# Side chains for an acidic, partly hydrophobic surface

How does a small protein hold on to a surface where hydrophobic side chains lie right beside carboxylates? Hydrophobic groups favor burial, while a carboxylate gives up its water at a cost unless it finds a polar partner. That was the problem posed by our target, a NADAR domain-containing protein from Sordariomycetes.

The target sequence: MVSSIVSTAFASQAEVQGSSHESGGNGGKVDETAGQASSSGVITLIMVIYIFRGHPYDTWDKRHVLAYFTSPDLPDFHETVHTQYKEEERRWVLDRMHREVKWYESRTYLNHVHAGAVKVARGQEMVPVDILAATPVGERPSDWNCQTFLYEGMQELVNRGFQTQEWYDSVTDEMLDKLLDGTLG

The starting design, a 93-residue minibinder: HHLAPQILLLFLQLAGRRLERLSAEARRRPTRRTRREIRQTFRRILRRSYVLIAAGASPSQKQGVARVLRNAAPYATPAERAEIARLLAILRQ

Computed backbone of the complex, before any changes:
């Protein structure tokens, strides 16, 4: 399932959506970072939600989702956060990866949501990732799942001031639209 | 009593309220962005309604779908109104 990704392309799309003055060029990264006040003390994280086909039956409510973070300011920053159900333990378990993964190359890849940019102070890059990862997974209702994990985690990003309610409404609407992709109608 | 259909119904109802809010805004201050958001919200309402019906919604969930569709009808284009009529007919079966 795990493969390398093209994070630069997704980062460029998210940068365009999240910033009105960036034209997608980043050819002078050192100069651009050093020369812009907003970029010298601020790190931009790019969040993408990946969606995968369900098993054994591919219904929208069985589809798996995960959050993937990269940064144009930090080329080695690659963070995956999701839950997975462990059948033998009959519980949901937090799963984190700290390496580059090309999630769009997964055999079960369906689509993804560009969930925009998160601005953090230099040195605080892991904070938004940790906020999602801190979403409780223990003793949840039997129909709670990986999708609910992300809805709750993204709400906490809003509660902590990293994102707005408008962002939440837009991202969750798009996530649901893409979760429904390929269903009847 | 499955959580997934109840969550889908919740998002359908939220889309319905969003449509009413956007339509009121468009009457006061029509913009190209607002018109685009109205059409997009309508597409969400129609698709979420269809998926919920196809998944075998309970009688009370079907009532919820019908209510959202009826409340959306005043803001529909002719094509959207035809789809609402089709979905409402399915709900009456």
């Amino acid at each position: 399932m795990v493969s390398s990704i093209v994070s630069t392309a997704f980062a460029s799309q998210a940068e365009v959506q999240g910033s009105s003055h960036e034209s997608g060029g980043n050819g002078g990264k050192v100069d651009e970072t050093a020369g812009q006040a907003s970029s010298s003390g601020v790190i931009t994280l790019i969040m993408v939600i990946y969606i995968f086909r369900g098993h054994p039956y591919d219904t929208w409510d069985k589809r798996h989702v995960l959050a993937y973070f990269t940064s144009p300011d930090l080329p080695d920053f690659h963070e995956t956060v999701h839950t997975q159900y462990k059948e033998e333990e009959r519980r949901w378990v937090l799963d984190r990866m700290h390496r580059e993964v090309k999630w769009y190359e997964s055999r079960t890849y369906l689509n993804h949501v560009h969930a925009g940019a998160v601005k953090v102070a230099r040195g605080q890059e892991m904070v938004p990732v940790d906020i999602l990862a801190a979403t409780p997974v223990g003793e949840r209702p039997s129909d709670w799942n990986c999708q609910t994990f992300l809805y709750e985690g993204m709400q906490e990003l809003v509660n902590r001031g990293f994102q707005t309610q408008e962002w939440y409404d837009s991202v969750t609407d798009e996530m649901l639209d893409k979760l429904l992709d390929g269903t009847l109608g | 009593h499955h959580l997934a259909p109840q969550i889908l119904l919740l998002f359908l109802q939220l889309a319905g309220r969003r449509l009413e809010r956007l339509s009121a805004e468009a009457r006061r201050r029509p913009t190209r962005r607002t018109r685009r958001e109205i059409r997009q919200t309508f597409r969400r309402i129609l698709r979420r309604s269809y998926v919920l019906i196809a998944a075998g919604a309970s009688p009370s969930q079907k009532q919820g779908v019908a209510r959202v569709l009826r409340n959306a009808a005043p803001y529909a284009t002719p094509a959207e109104r035809a789809e609402i009529a089709r979905l409402l007919a399915i709900l009456r079966q």

Every structure and every verdict on binding here came from prediction, and none from measurement.

The binder met the target with two helices. From the first, Leu3, Ala4, Leu8 and Phe11 lay across a surface that included target Trp60, Tyr151 and Leu176. From the second, Arg44 and Arg48 faced target Asp173 and Asp177, while Arg47, Tyr50 and Val51 sat near the end of the target chain.

## Trial 1: Arg18Ala

Swapping in Arg18Ala gave a far weaker predicted binder than the starting design. Arg18, on the first helix, had made no steady contact with the target, yet with alanine there the binder could not be placed reliably. The contacts did not explain this. Lost positive charge near an acidic surface was one possibility. Arg18 stayed.

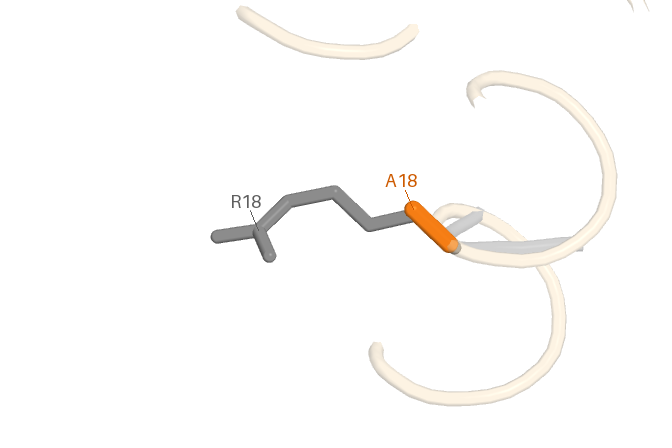
Arg18Ala, laid onto the earlier pose, with the old side chain gray and the new one orange; target residues, blue in close-ups, were too distant to draw. Dashes in these pictures mark polar contacts in a single prediction; the description keeps to bonds found in a majority of the models.

## Trial 2: Leu8Asn

When the binder carried Leu8Asn, its predicted affinity fell far below that of the start. Leu8, on the first helix, had rested against target Trp60 and Leu176, and the variant had no dependable pose. Asparagine probably put a polar amide where those hydrophobic neighbors could offer little in exchange for its water. The edit was dropped.

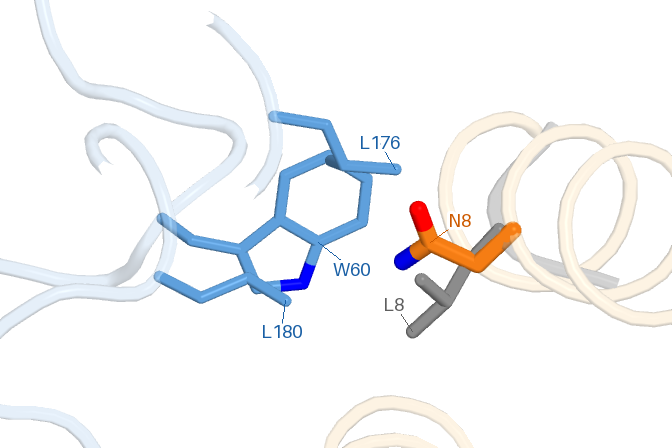
Leu8Asn, overlaid on the earlier pose, with target Trp60, Leu176 and Leu180.

## Trial 3: Phe11Arg

Phe11Arg on the binder: predicted binding went down relative to the start. The ring of Phe11, a turn along from Leu8, had touched target Tyr151, Thr172 and Leu176. Arginine kept the latter two, hydrogen-bonded to Thr172 and the Asp169 backbone, and formed a salt bridge with Asp173. Those polar gains apparently could not repay the loss of hydrophobic packing against Tyr151, so Phe11 remained.

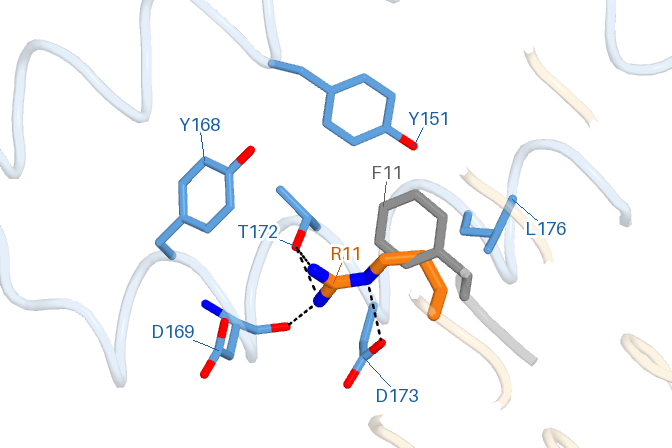
Phe11Arg among target Tyr151, Asp169, Thr172, Asp173 and Leu176.

## Trial 4: His1Ser

Carrying His1Ser, the binder was predicted to attach more firmly than the start. Histidine at the binder's amino terminus had no lasting partner, and serine only grazed target Asp143. The pose shifted, however, and binder Arg48 gained a hydrogen bond to the backbone of target Asp173. The benefit may have come from this reseating more than from the serine's own contact. This variant became the best design so far.

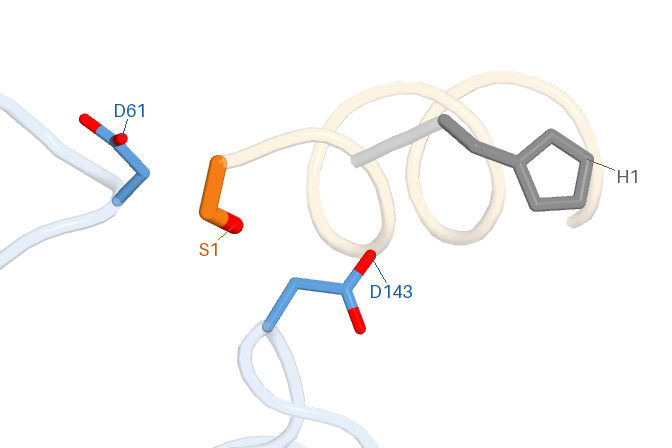
His1Ser with target Asp61 and Asp143, the old binder laid onto the new pose.

## Trial 5: Arg44Phe

With Arg44Phe in place, the binder was expected to bind far worse than the best design so far. Arg44, on the second helix, had lain against target Asp173 and Asp177 and formed salt bridges with them. Phenylalanine left the complex without a trustworthy pose, plausibly because a neutral ring could not pair with those carboxylates. Arg44 was retained.

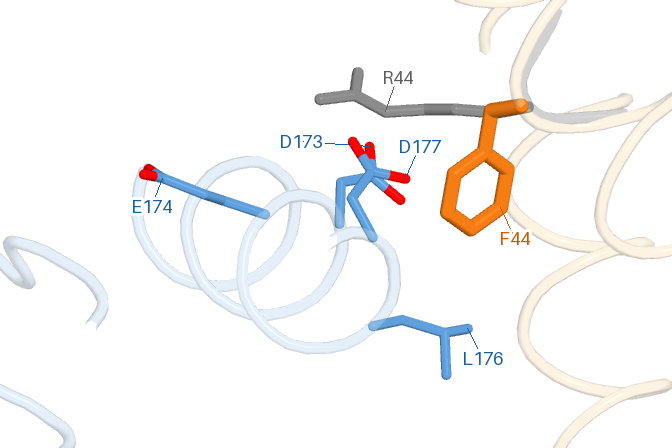
Arg44Phe, overlaid on the earlier pose, with target Asp173, Glu174, Leu176 and Asp177.

## Trial 6: Leu8Lys

Swapping in Leu8Lys produced a far weaker predicted binder than the best design so far. Where leucine had nestled against target Trp60 and Leu176, lysine yielded no reliable arrangement of the two proteins. Together with the asparagine result, this suggested that the patch tolerated polar groups poorly, even a positive one on an acidic target. Leu8 stayed.

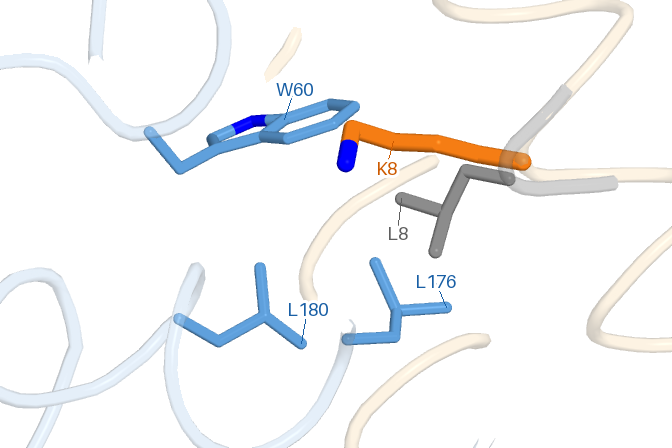
Leu8Lys, overlaid on the earlier pose, beside target Trp60, Leu176 and Leu180.

## Trial 7: Tyr50Arg

When the binder carried Tyr50Arg, its predicted affinity rose far above that of the best design so far. Tyr50, on the second helix, had leaned on target Leu184. Arginine instead lay against Gly185, the last residue of the target chain shown, and hydrogen-bonded to its backbone. A long, flexible, positive side chain plausibly suited that chain end.

The pose also shifted. Binder His2 gained a backbone hydrogen bond to target Asp143, binder Arg47 bonded to the backbone of target Thr183, and binder Val51 came against that same threonine. The benefit may therefore have been spread across the interface. Tyr50Arg was carried forward with His1Ser.

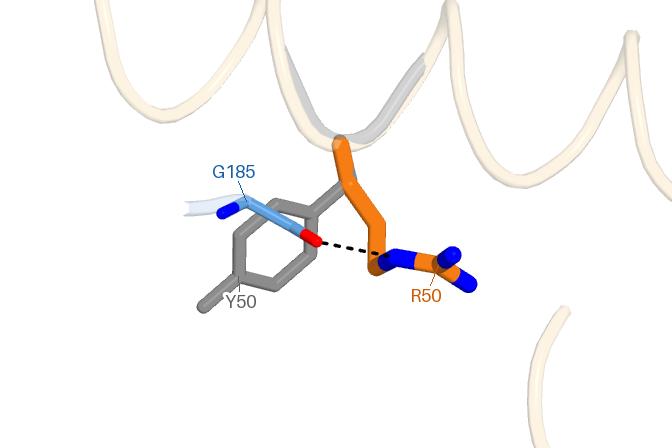
Tyr50Arg with target Gly185, the old binder laid onto the new pose.

## Trial 8: Leu14Arg

Leu14Arg on the binder: computed binding went sharply up against the best design so far. Leu14, a turn beyond Phe11, had no consistent contact with the target. Arginine reached target Asp169 and Asp173 with salt bridges, lay along Asp169, and hydrogen-bonded to its backbone and to Thr172. Binder Ile7 lost its contact with target Phe10, apparently a small price.

These were the same polar partners that arginine had found from position 11, but from position 14 it reached them without sacrificing the phenylalanine. The edit was kept.

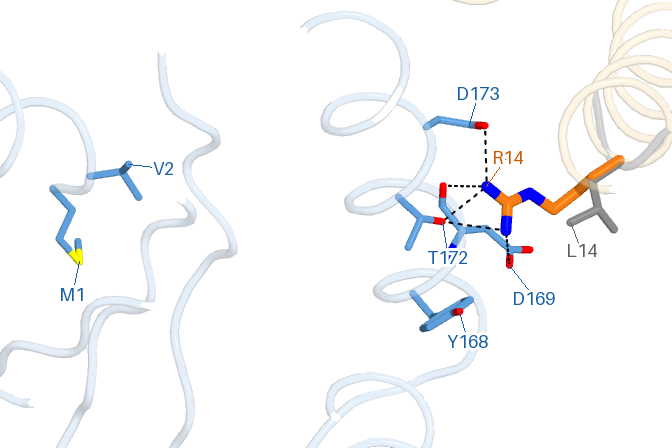
Leu14Arg with target Tyr168, Asp169, Thr172 and Asp173.

## Trial 9: Arg14Asp

Carrying Arg14Asp, the binder was modelled as attaching far less firmly than the best design so far. The arginine's salt bridges and hydrogen bonds vanished, and aspartate found no stable partner. Binder Arg48 also lost its bond to the backbone of target Asp173. A short, negative side chain was probably both out of reach and repelled by the nearby acids. Arg14 remained.

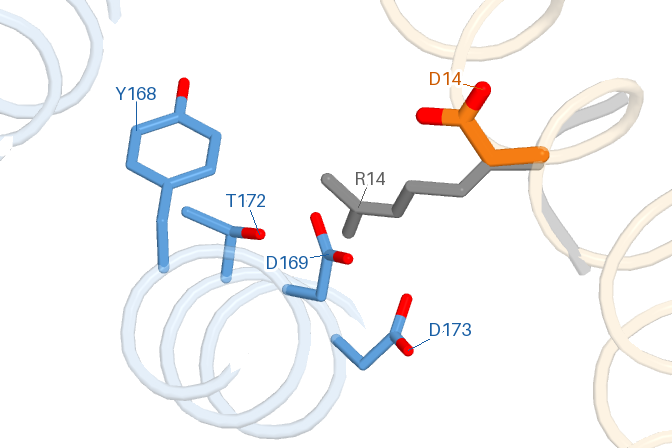
Arg14Asp with target Tyr168, Asp169, Thr172 and Asp173.

## Trial 10: Arg48Met

With Arg48Met in place, the binder was expected to bind worse than the best design so far. From the second helix, Arg48 had formed salt bridges with target Asp173 and Asp177, bonded to the Asp173 backbone and rested on Leu176. Methionine merely brushed Leu180.

Nearby, binder Arg47 moved its hydrogen bond from the backbone of target Leu180 to that of Asp177, and binder Val51 left target Thr183. A long side chain without the charge seemed insufficient here, and the edit was dropped.

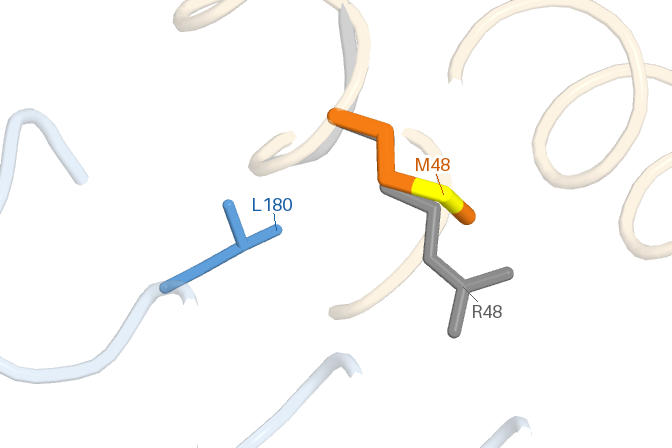
Arg48Met with target Leu180, the old binder laid onto the new pose.

## Trial 11: Phe11Val

Swapping in Phe11Val left a far weaker predicted binder than the best design so far. Valine still touched target Leu176 but no longer reached Tyr151 or Thr172, and binder Val51 lost target Thr183. Being hydrophobic was evidently not enough. Valine was probably too short, and its branching near the backbone may also have suited the helix poorly. Phe11 stayed.

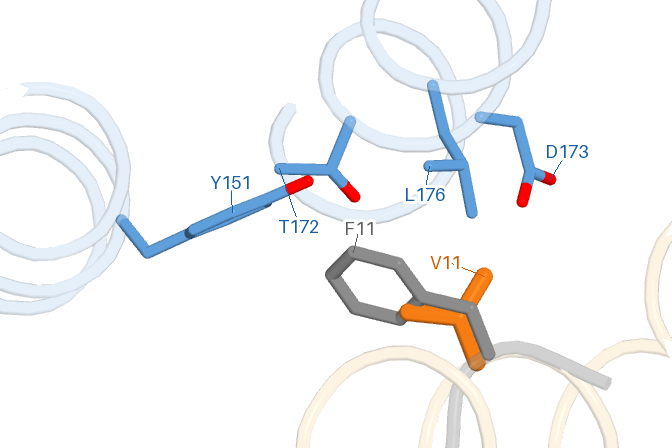
Phe11Val with target Tyr151, Thr172, Asp173 and Leu176.

## Trial 12: Leu8Phe

When the binder carried Leu8Phe, its computed affinity fell below that of the best design so far. The ring kept leucine's contacts with target Trp60 and Leu176 and added Leu180, while binder Pro5 also met Trp60. However, binder His2 and Leu3 lost their backbone hydrogen bonds to target Asp143, and Leu3 stopped resting against it. The extra bulk may have pried the start of the helix out of position. Leucine was retained.

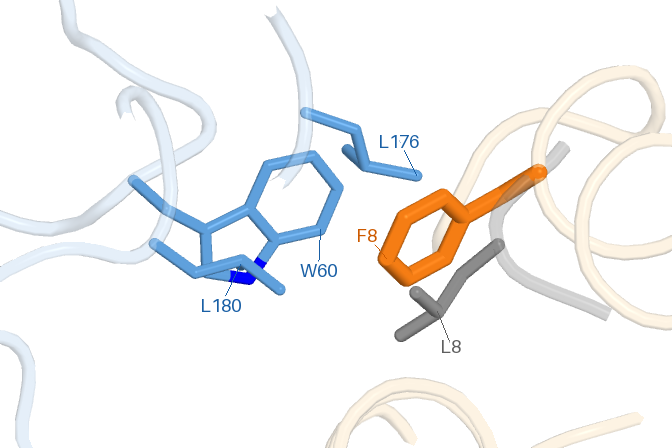
Leu8Phe with target Trp60, Leu176 and Leu180.

## Trial 13: Phe11Leu

Phe11Leu on the binder: predicted binding stayed about level with the best design so far. Leucine gave up target Thr172, kept Tyr151 and Leu176, and picked up target Phe10, as did binder Ile7. Unlike valine and arginine, it preserved the Tyr151 contact, which suggested that hydrophobic reach mattered more than aromaticity. With no clear gain, Phe11 remained.

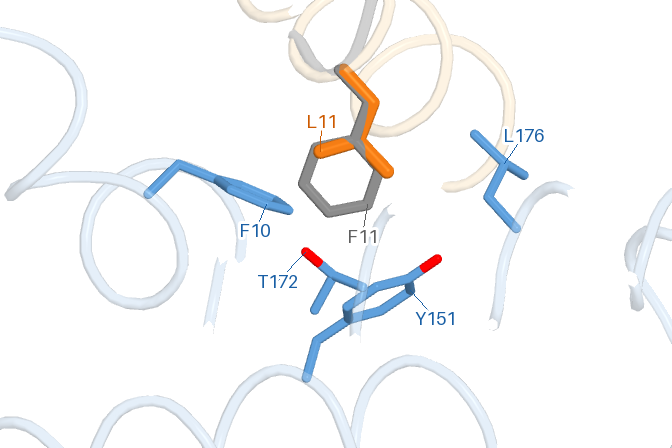
Phe11Leu with target Phe10, Tyr151, Thr172 and Leu176, the old binder laid onto the new pose.

## Trial 14: Arg47Val

Carrying Arg47Val, the binder was predicted to attach about as firmly as the best design so far. Arg47, on the second helix, had lain against target Leu180 and hydrogen-bonded to its backbone. Valine kept only the packing. Binder Arg50 and Val51 also lost their packing against target Gly185 and Thr183, respectively. None of these losses seemed to matter much, but the edit was not adopted.

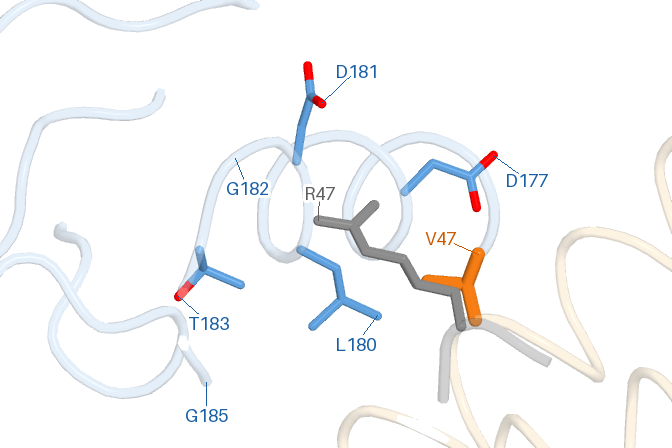
Arg47Val with target Asp177, Leu180, Asp181, Thr183 and Gly185.

## Trial 15: Gln40Arg

With Gln40Arg in place, the binder was expected to bind much like the best design so far. Neither side chain at this second-helix position engaged the target consistently. Extra positive charge without a partner apparently offered little here, and Gln40 stayed.

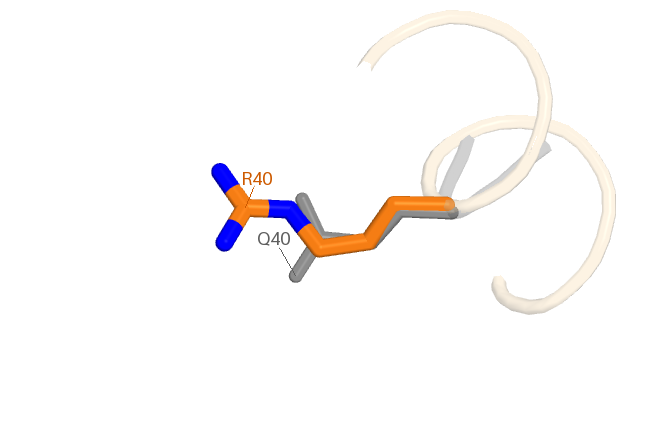
Gln40Arg, with no target residue near enough to draw.

## Trial 16: Arg47Gln

Swapping in Arg47Gln gave about the same predicted binding as the best design so far. Like valine, glutamine stayed against target Leu180 without bonding to its backbone. Binder Arg48 and Arg50 lost their hydrogen bonds to the backbones of target Asp173 and Gly185, and binder Val51 left target Thr183. Position 47 thus seemed not to need a charge, and those backbone bonds looked dispensable in this setting. Arg47 remained.

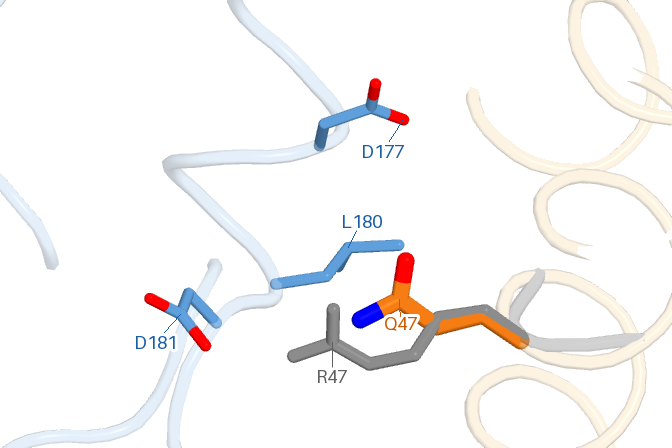
Arg47Gln with target Asp177, Leu180 and Asp181, the old binder laid onto the new pose.

## Trial 17: Ala4Leu

When the binder carried Ala4Leu, its predicted affinity held roughly steady against the best design so far. In that design Ala4, early in the first helix, touched only target Trp60. Leucine reached Asp61 as well, while binder Val51 lost target Thr183. There appeared to be room for a larger side chain but little reward for it, and the edit was not kept.

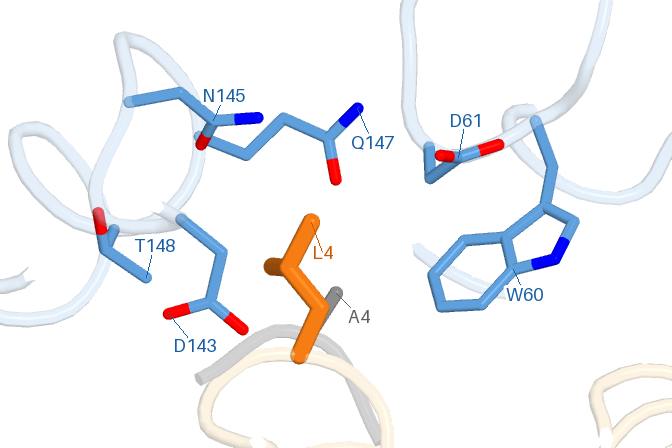
Ala4Leu with target Trp60, Asp61 and Asp143, the old binder laid onto the new pose.

## The best design and what the predictions favored

The best design overall combined His1Ser, Leu14Arg and Tyr50Arg. It was predicted to bind far better than the start, with a confidently modelled interface.

Its sequence: SHLAPQILLLFLQRAGRRLERLSAEARRRPTRRTRREIRQTFRRILRRSRVLIAAGASPSQKQGVARVLRNAAPYATPAERAEIARLLAILRQ

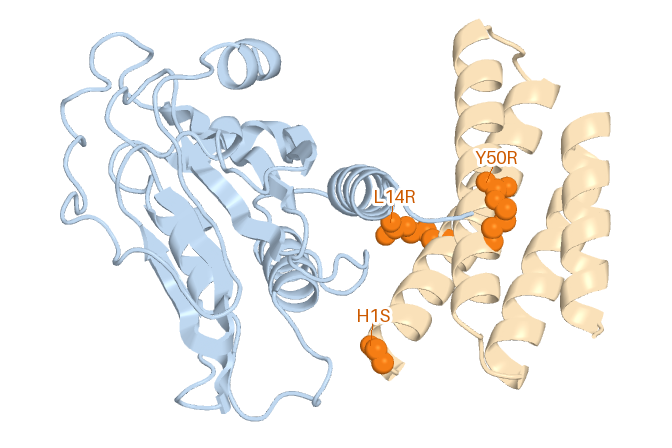
The whole final complex, with the target pale blue, the binder pale orange and the side chains that differ from the start as orange spheres.

So what did this target want? The predictions favored a well-fitted hydrophobic center: leucine at binder position 8, against target Trp60 and Leu176, and phenylalanine or leucine at position 11, reaching target Tyr151. Around it they favored arginines at binder positions 14, 44 and 48, facing the row of target Asp169, Asp173 and Asp177, and another at position 50, by the target's chain end. They also preferred serine to histidine at position 1 and arginine to alanine at position 18, though direct contacts explained little of either preference. Positions 4, 40 and 47 tolerated the edits tried.

The changes to avoid, by these predictions, were a polar or bulkier side chain at binder position 8, a short or charged one at 11, an acid at 14, and a hydrophobic replacement for the arginine at 44 or 48.